# Shaping a nanobody against a DUF4942 protein

The target is a DUF4942 domain-containing protein from Gammaproteobacteria, or possibly one domain of it. The site combines helical residues, including a glutamate, a histidine and a leucine, with a largely hydrophobic loop near the C-terminus.

Target sequence: MIIEQFINEKITQIRAYITAVINHSLHYTELDKFVENTMAEWTLLQVSDETPNNARERVFWHIMHELSLHSANELDYDLYLKSEISTCLEFFSGTGSYPIDCIGWRPIP

Starting nanobody: QVQLVESGGGSAQPGGSLRLSCAVSGSLFSDYVIGWFRQAPGKQRELVARIRSIGGTINYADSVKGRFTISRDNGWNTVYLQSNSLKPEDSAVYYCNVWDIDYERRAVYYYWGQGTQVTVSS

This is the structural model for those sequences.
Amino acid sequence: MIIEQFINEKITQIRAYITAVINHSLHYTELDKFVENTMAEWTLLQVSDETPNNARERVFWHIMHELSLHSANELDYDLYLKSEISTCLEFFSGTGSYPIDCIGWRPIP
Amino acid sequence: QVQLVESGGGSAQPGGSLRLSCAVSGSLFSDYVIGWFRQAPGKQRELVARIRSIGGTINYADSVKGRFTISRDNGWNTVYLQSNSLKPEDSAVYYCNVWDIDYERRAVYYYWGQGTQVTVSS
């Protein structure tokens, strides 16, 4: 409900940010800012919820973890990261498969 | 469970240096990223530098490359930010944080310290 609404809004936004960074119409630092702002908003929700998440939420968190572990500027030169993130975007579009080794866990602030 | 405490902030002249320390109490898992962020009044918090436990990958913000160095001790009890050639625009509260992954419990932990003030006079 609140979580599902938050995740759906952030999926829409992160797809736009990533596409723009990959197309070079947005500097990667704007994606880094989006990730940090999303985490701040998530922290304010104070979710300690054990409710099972769905596949879309798991893919969203997978992207968030990848961008946190690797930094957004690596999208410009790391072909594996770029390919993996692109697969996640295709999953949201309904044309891609679920990513292998998905780390779809909710962060606990 | 894990606490982060920053220290080493203070006043500096332009061109000076400060060494910031992030003391980590408690136990981290095996795959984590510790980062330094800063926030000037009225601005959004921004990444300064980060270091990952696996592989030792280091990233810097463009604004600090060549001037700042992130490092850690052998046990990851302290992560340092050596801040050289300081400029007035480096004035901010500096925070460390950690993104810590527990693969066994399938959990990700996200912690912040309280911050330490750096002031570079003009």
């Amino acid at each position: 409900m609140i979580i599902e609404q938050f995740i759906n809004e952030k999926i829409t936004q992160i797809r736009a940010y990533i596409t723009a960074v990959i197309n070079h119409s947005l500097h990667y630092t704007e994606l880094d800012k989006f990730v940090e702002n999303t985490m701040a908003e998530w922290t304010l929700l104070q979710v300690s919820d054990e409710t099972p998440n769905n596949a879309r939420e798991r893919v969203f968190w997978h992207i968030m973890h990848e961008l946190s572990l690797h930094s957004a500027n690596e999208l410009d030169y790391d072909l594996y990261l770029k390919s993996e993130i692109s697969t996640c975007l295709e999953f949201f579009s309904g044309t891609g498969s679920y990513p292998i080794d998905c780390i779809g866990w909710r962060p606990i602030p | 469970q894990v606490q982060l405490v920053e220290s080493g902030g203070g006043s500096a002249q332009p061109g000076g240096s400060l060494r910031l320390s992030c003391a980590v109490s408690g136990s981290l898992f095996s795959d984590y990223v510790i980062g330094w962020f800063r926030q000037a009044p009225g601005k959004q918090r921004e990444l300064v530098a980060r270091i990952r436990s696996i592989g030792g990958t280091i990233n810097y913000a463009d604004s600090v490359k060549g001037r700042f160095t992130i490092s850690r001790d052998n046990g990851w009890n302290t992560v340092y930010l050596q801040s050289n050639s300081l400029k007035p625009e480096d004035s901010a509260v500096y925070y460390c944080n950690v993104w810590d992954i527990d693969y066994e419990r399938r959990a990700v932990y996200y912690y912040w310290g309280q911050g330490t003030q750096v002031t570079v006079s003009s």

All structures and binding effects here come from computation, not experiment. Numbering is sequential along each chain, without an antibody scheme. Replacements are always in the binder and are made on the running best, initially the starting design.

## Variant 1

Problem: In CDR3, Y103, R106 and V108 all touch target W105, and V108 pairs backbones with target I108. Is Y103D+R106T+V108G predicted to be stronger, weaker or unchanged?

Solution: Much weaker, with no reliable pose. Stripping three side chains from around the tryptophan probably removes too much hydrophobic contact.

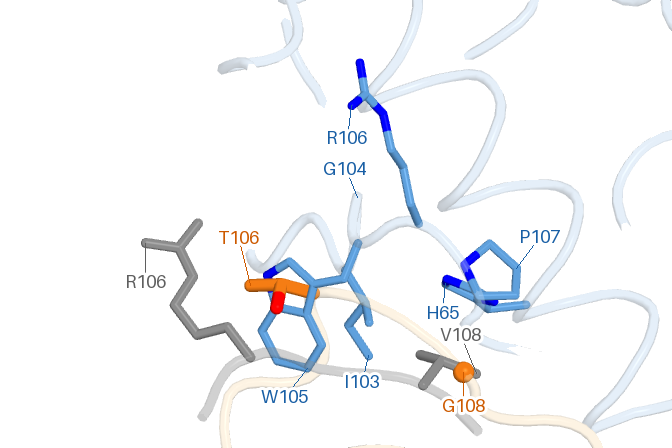
V108G and R106T, laid onto the earlier pose near target H65, W105 and P107, with old side chains gray, new ones orange and target residues blue. These views use one predicted model apiece and draw its polar contacts as dashes; a bond that most other predictions lack is treated as absent in the text.

## Variant 2

Problem: Y103 rests against target I103 and W105, while A107 grazes W105 and I108. Should I expect better or worse binding from Y103R+A107R?

Solution: Worse, in the prediction. R107 forms a salt bridge with target E50, but R103 only brushes the tyrosine's partners. Here, lost packing may outweigh the new charge pair.

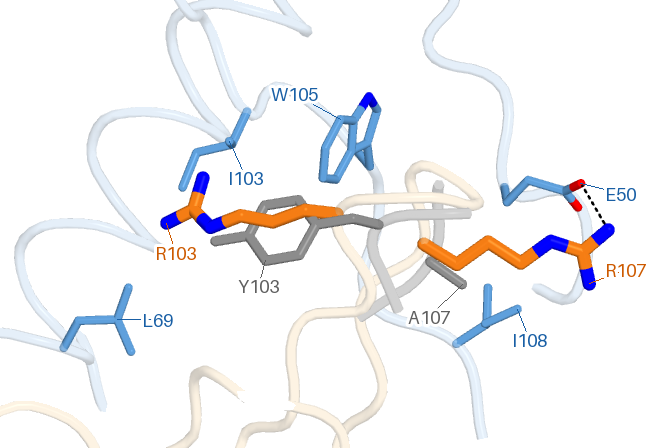
Y103R and A107R near target E50, I103 and W105.

## Variant 3

Problem: W99 touches target M39, H65 and S68; I101 touches target L69 and W105; Y103 touches target I103 and W105. Is W99H+I101V+Y103R predicted to outperform the running best?

Solution: Yes, by a wide margin, and it becomes the running best. H99 keeps the tryptophan's partners and adds a hydrogen bond to target H65. V101 meets target L69 and I103, and R103 retains I103. A smaller, polar ring plausibly suits this partly polar spot, though no replacement is isolated.

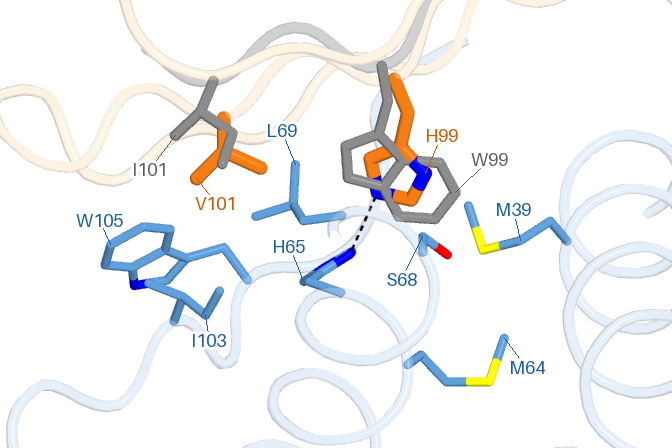
W99H and I101V near target M39, H65, S68 and L69.

## Variant 4

Problem: R106 leans on target W105, and V108 sits against target H65, W105 and P107. True or false: R106Q+V108L strengthens predicted binding.

Solution: False; it weakens greatly, and the pose becomes uncertain. Leucine may crowd valine's niche, or glutamine may cover the tryptophan poorly.

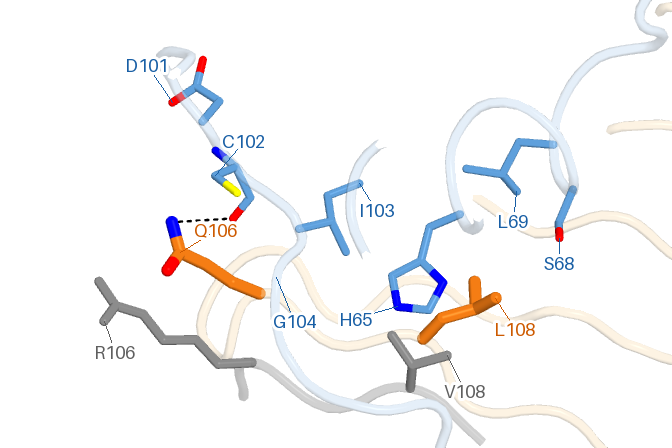
V108L and R106Q near target H65, L69 and I103.

## Variant 5

Problem: R50, in CDR2, hydrogen-bonds to the backbone of target S68 and L69. Y109 and Y110 touch target I108 and M39, respectively. Does R50I+Y109T+Y110V disrupt the modelled association?

Solution: Yes, severely, and the pose shifts. I50 meets target E36, T109 only skims the target loop, and V110 trades target M39 for P107. Losing arginine's hydrogen-bond donors and both rings probably loosens the fit.

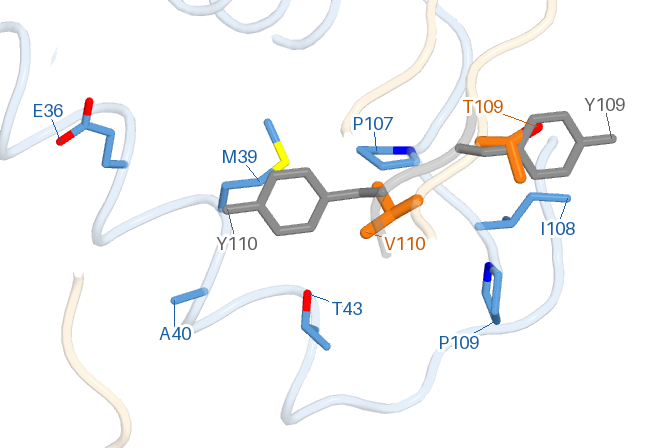
Y110V and Y109T near target M39, P107 and I108.

## Variant 6

Problem: D31, in CDR1, and R52, in CDR2, touch target L69, while Y109 touches target I108. Is D31N+R52S+Y109D predicted to be stronger, weaker or unchanged?

Solution: Much weaker. None of the new residues holds a steady contact, and binder V108 loses its backbone bond to target I108. Serine is probably too short, and aspartate ill suited to a hydrophobic neighbor.

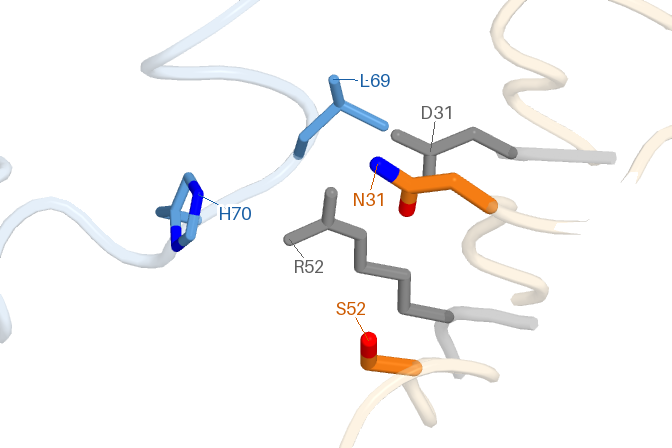
R52S and D31N near target L69 and H70.

## Variant 7

Problem: R52 lies against target L69, and N59 grazes target S71. If I choose R52K+N59L, should I expect better or worse binding?

Solution: Far worse, as modelled. K52 forms a salt bridge with target E74, and L59 makes little contact. Binder D31, R50 and K52 all lose their hold on target L69, which the bridge apparently cannot offset.

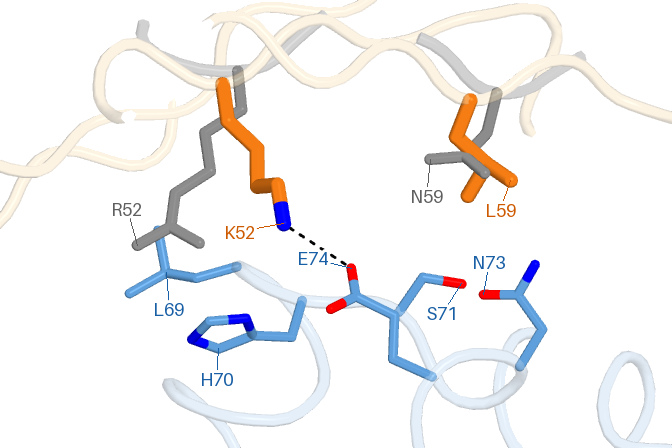
R52K and N59L near target L69, S71 and E74.

## Variant 8

Problem: V101 touches target L69 and I103. Y110 touches target M39 and pairs backbones with I108. Is V101P+Y110L predicted to outperform the running best?

Solution: No, it falls far short, with no dependable pose. Proline may distort CDR3, and leucine offers less surface than tyrosine.

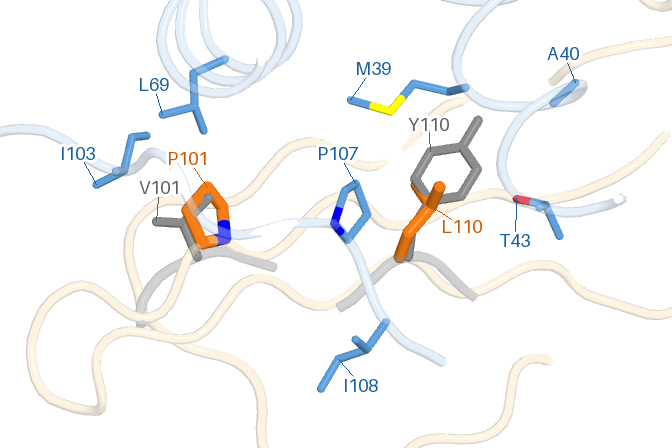
Y110L and V101P near target M39, L69 and I108.

## Variant 9

Problem: H99 hydrogen-bonds to target H65, V101 touches target L69 and I103, and Y111 touches target P109. True or false: H99R+V101T+Y111F strengthens predicted binding.

Solution: False; it weakens sharply, and no convincing pose emerges. Arginine may not fit where a ring sat, and threonine puts a hydroxyl among hydrophobic partners.

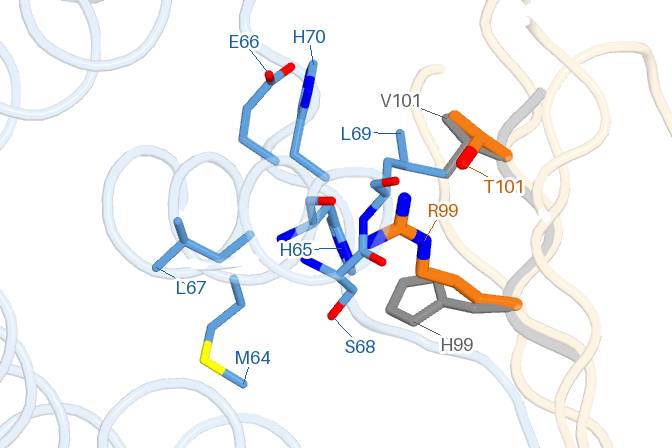
H99R and V101T, laid onto the earlier pose near target H65, S68 and L69.

## Variant 10

Problem: Y109 rests on target I108, and Y110 on target M39. Does Y109R+Y110L disrupt the modelled association?

Solution: Yes, it weakens. Both contacts survive, and salt bridges form from R109 to target E50 and from binder R103 to target E66. The contacts do not explain the decline.

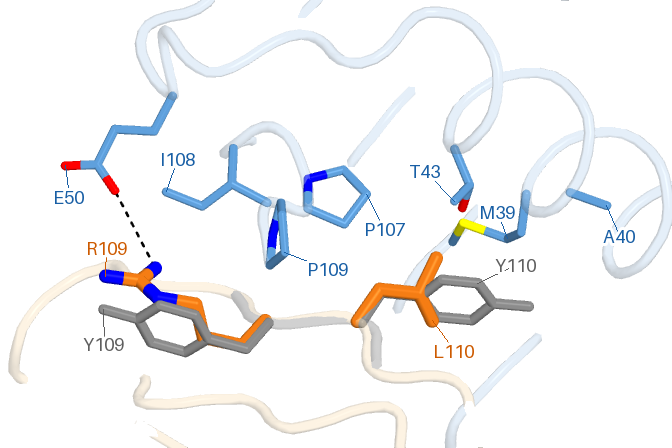
Y110L and Y109R near target M39, E50 and I108.

## Variant 11

Problem: D31 touches target L69, and R50 bonds to the backbone of target S68 and L69. Is D31Y+R50Y predicted to be stronger, weaker or unchanged?

Solution: Much weaker, in a shifted pose. Y50 hydrogen-bonds to target H70, Y31 scarcely engages, and binder H99 loses its bond to target H65. The bulky rings may push the binder out of register.

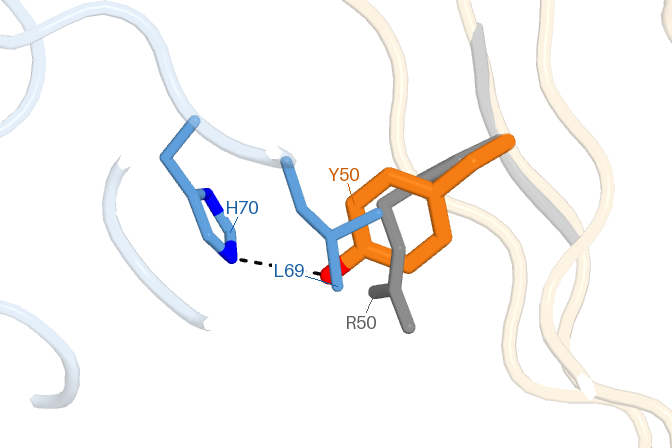
R50Y near target L69 and H70, with the old binder laid onto the new pose.

## Variant 12

Problem: V33 touches target L69, and A107 grazes target W105. Should I expect better or worse binding from V33A+A107R?

Solution: Better, in the prediction, and it becomes the running best. R107 forms a salt bridge with target E50, while A33 makes only light contact. Binder R50 switches to a salt bridge with target E36, and binder R52 takes over the backbone bond to target S68. The smaller alanine may permit this rearrangement. A107R also appears in the weaker variant 2, so its context seems to matter.

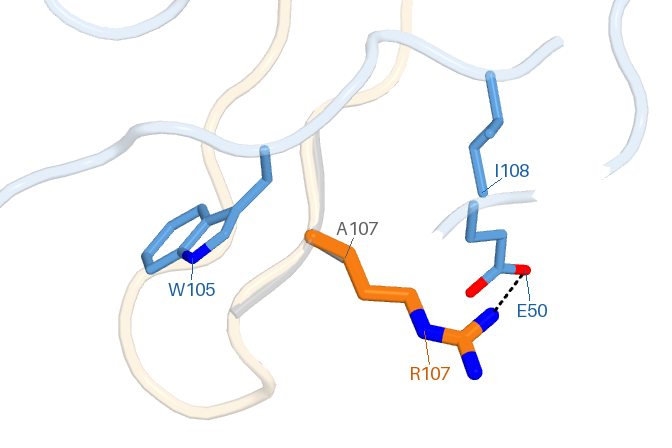
A107R near target E50, W105 and I108.

## Variant 13

Problem: R106 touches target W105, and Y110 now lies against target M39, T43 and P107. Is R106G+Y110D predicted to outperform the running best?

Solution: No, it does far worse, and its placement is unreliable. Glycine has no side chain to cover the tryptophan, and aspartate probably suits the mostly nonpolar patch poorly.

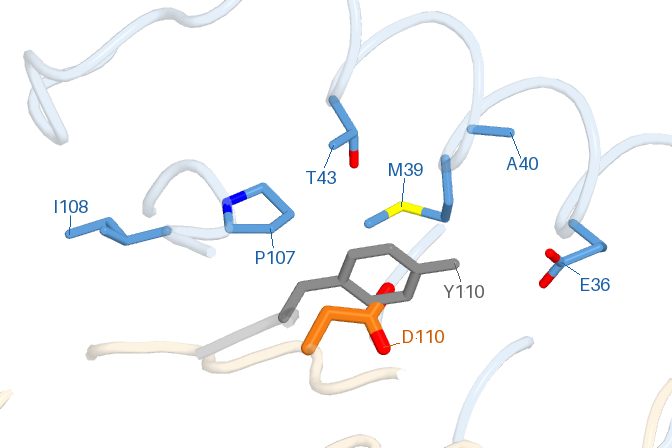
Y110D near target M39, T43 and P107.

## Variant 14

Problem: D31 touches target L69, and R50 forms a salt bridge with target E36. True or false: D31W+R50H strengthens predicted binding.

Solution: False; it drops steeply, and the pose moves. W31 finds no stable partner, and H50 touches target E36 without a salt bridge. Histidine, shorter and mostly neutral, is probably a poor substitute.

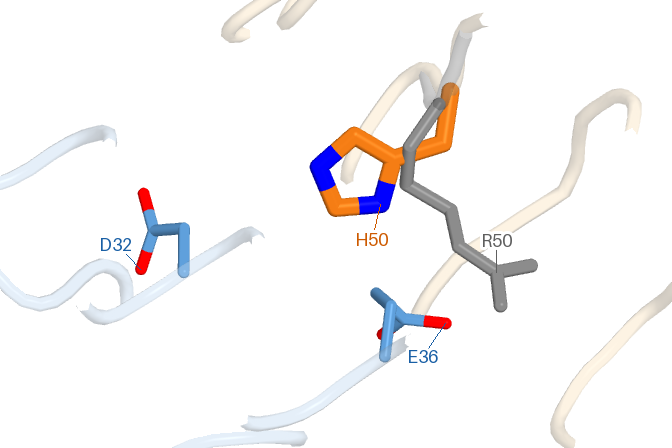
R50H near target D32 and E36, with the old binder laid onto the new pose.

## Variant 15

Problem: R106 leans on target W105, and R107 pairs with target E50. Does R106G+R107A disrupt the modelled association?

Solution: Yes, badly. Both small residues merely brush those partners, so losing the packing and the salt bridge together is the likely cause.

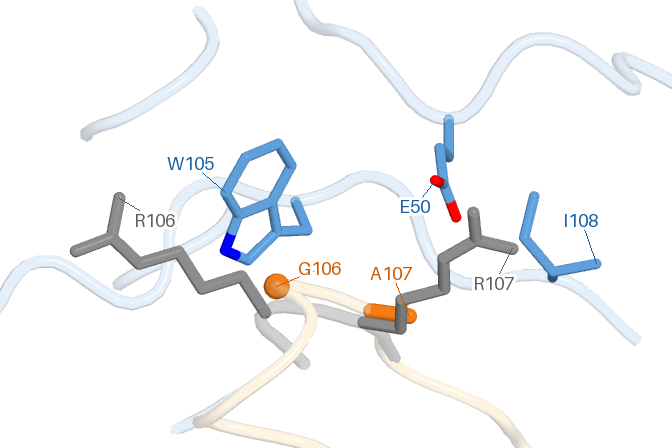
R107A and R106G near target E50 and W105.

## Variant 16

Problem: R103 grazes target E66, D101, I103 and W105, while R106 rests on W105. Is R103Y+R106P predicted to be stronger, weaker or unchanged?

Solution: Much weaker. Y103 meets target I103 and P106 still touches target W105, but binder V108 loses that tryptophan. Proline may reshape the loop, and less positive charge may hurt near acidic residues.

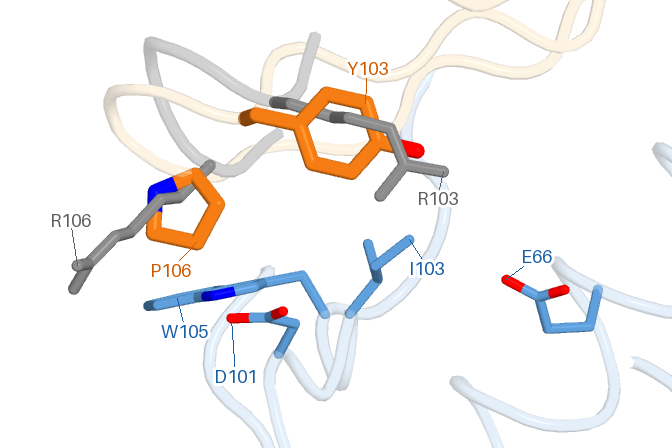
R103Y and R106P near target E66, I103 and W105.

## Variant 17

Problem: R50 pairs with target E36, R103 skims target I103 and its surroundings, and R106 touches target W105. Should I expect better or worse binding from R50K+R103M+R106S?

Solution: Far worse, as computed. K50 keeps the salt bridge and adds backbone bonds, while M103 and S106 touch target I103 and W105. Binder R52 loses its bond to target S68, but the contacts hardly explain so large a drop.

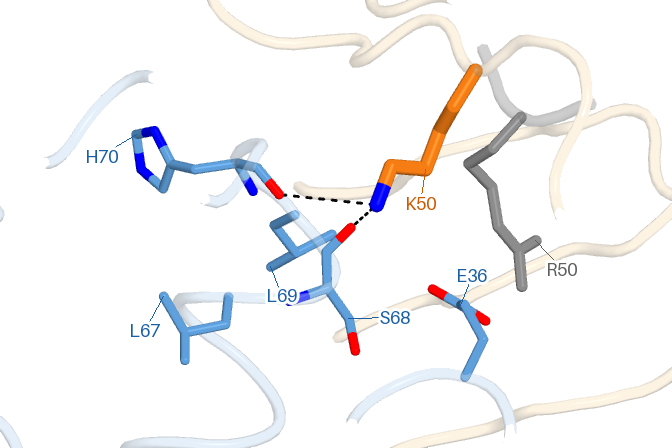
R50K near target E36, S68 and H70.

## Variant 18

Problem: I54 touches target H70, N59 hydrogen-bonds to target S71, and Y111 rests on target P109. Is I54L+N59H+Y111M predicted to outperform the running best?

Solution: No, it trails far behind. M111 keeps its partner and H59 bonds to target N73, but L54 disengages and binder R52 loses its bond to target S68. CDR2 may fit less closely as a result.

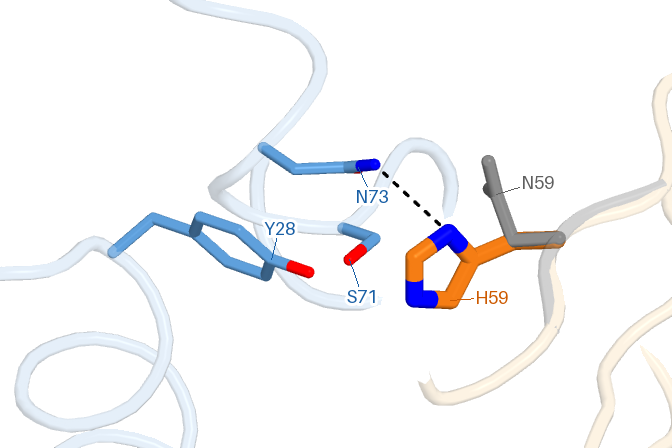
N59H near target S71 and N73, with the old binder laid onto the new pose.

## What the predictions favor

The overall best is variant 12, which carries V33A+W99H+I101V+Y103R+A107R. It is predicted to bind far better than the start, with a confidently modelled interface.

Final nanobody: QVQLVESGGGSAQPGGSLRLSCAVSGSLFSDYAIGWFRQAPGKQRELVARIRSIGGTINYADSVKGRFTISRDNGWNTVYLQSNSLKPEDSAVYYCNVHDVDRERRRVYYYWGQGTQVTVSS

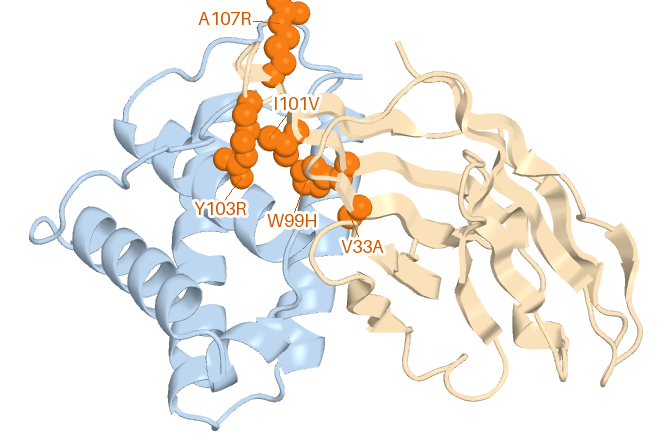
The final complex, with the target pale blue, the binder pale orange and side chains changed from the start as orange spheres.

Since replacements always come in groups, preferences at single positions are inferences. In CDR3, the predictions favor histidine at 99 to bond with target H65 and S68, and a compact hydrophobic residue at 101 against target L69. They favor R106 and V108 against target W105, and tyrosines at 109 to 111 along target P107 to P109. Binder positions 108 and 110 also pair backbones with target I108.

Around that core, the predictions favor arginine at 50 for target E36, at 107 for target E50, and at 52 for the target's S68 to S71 stretch. Binder I54 and N59 support that stretch.

They disfavor prolines, glycines and aspartates at CDR3 contact positions, bulky rings at 31 and 50, and salt bridges gained at the expense of packing. Every variant that replaces binder R106 or Y110 is predicted to bind more weakly.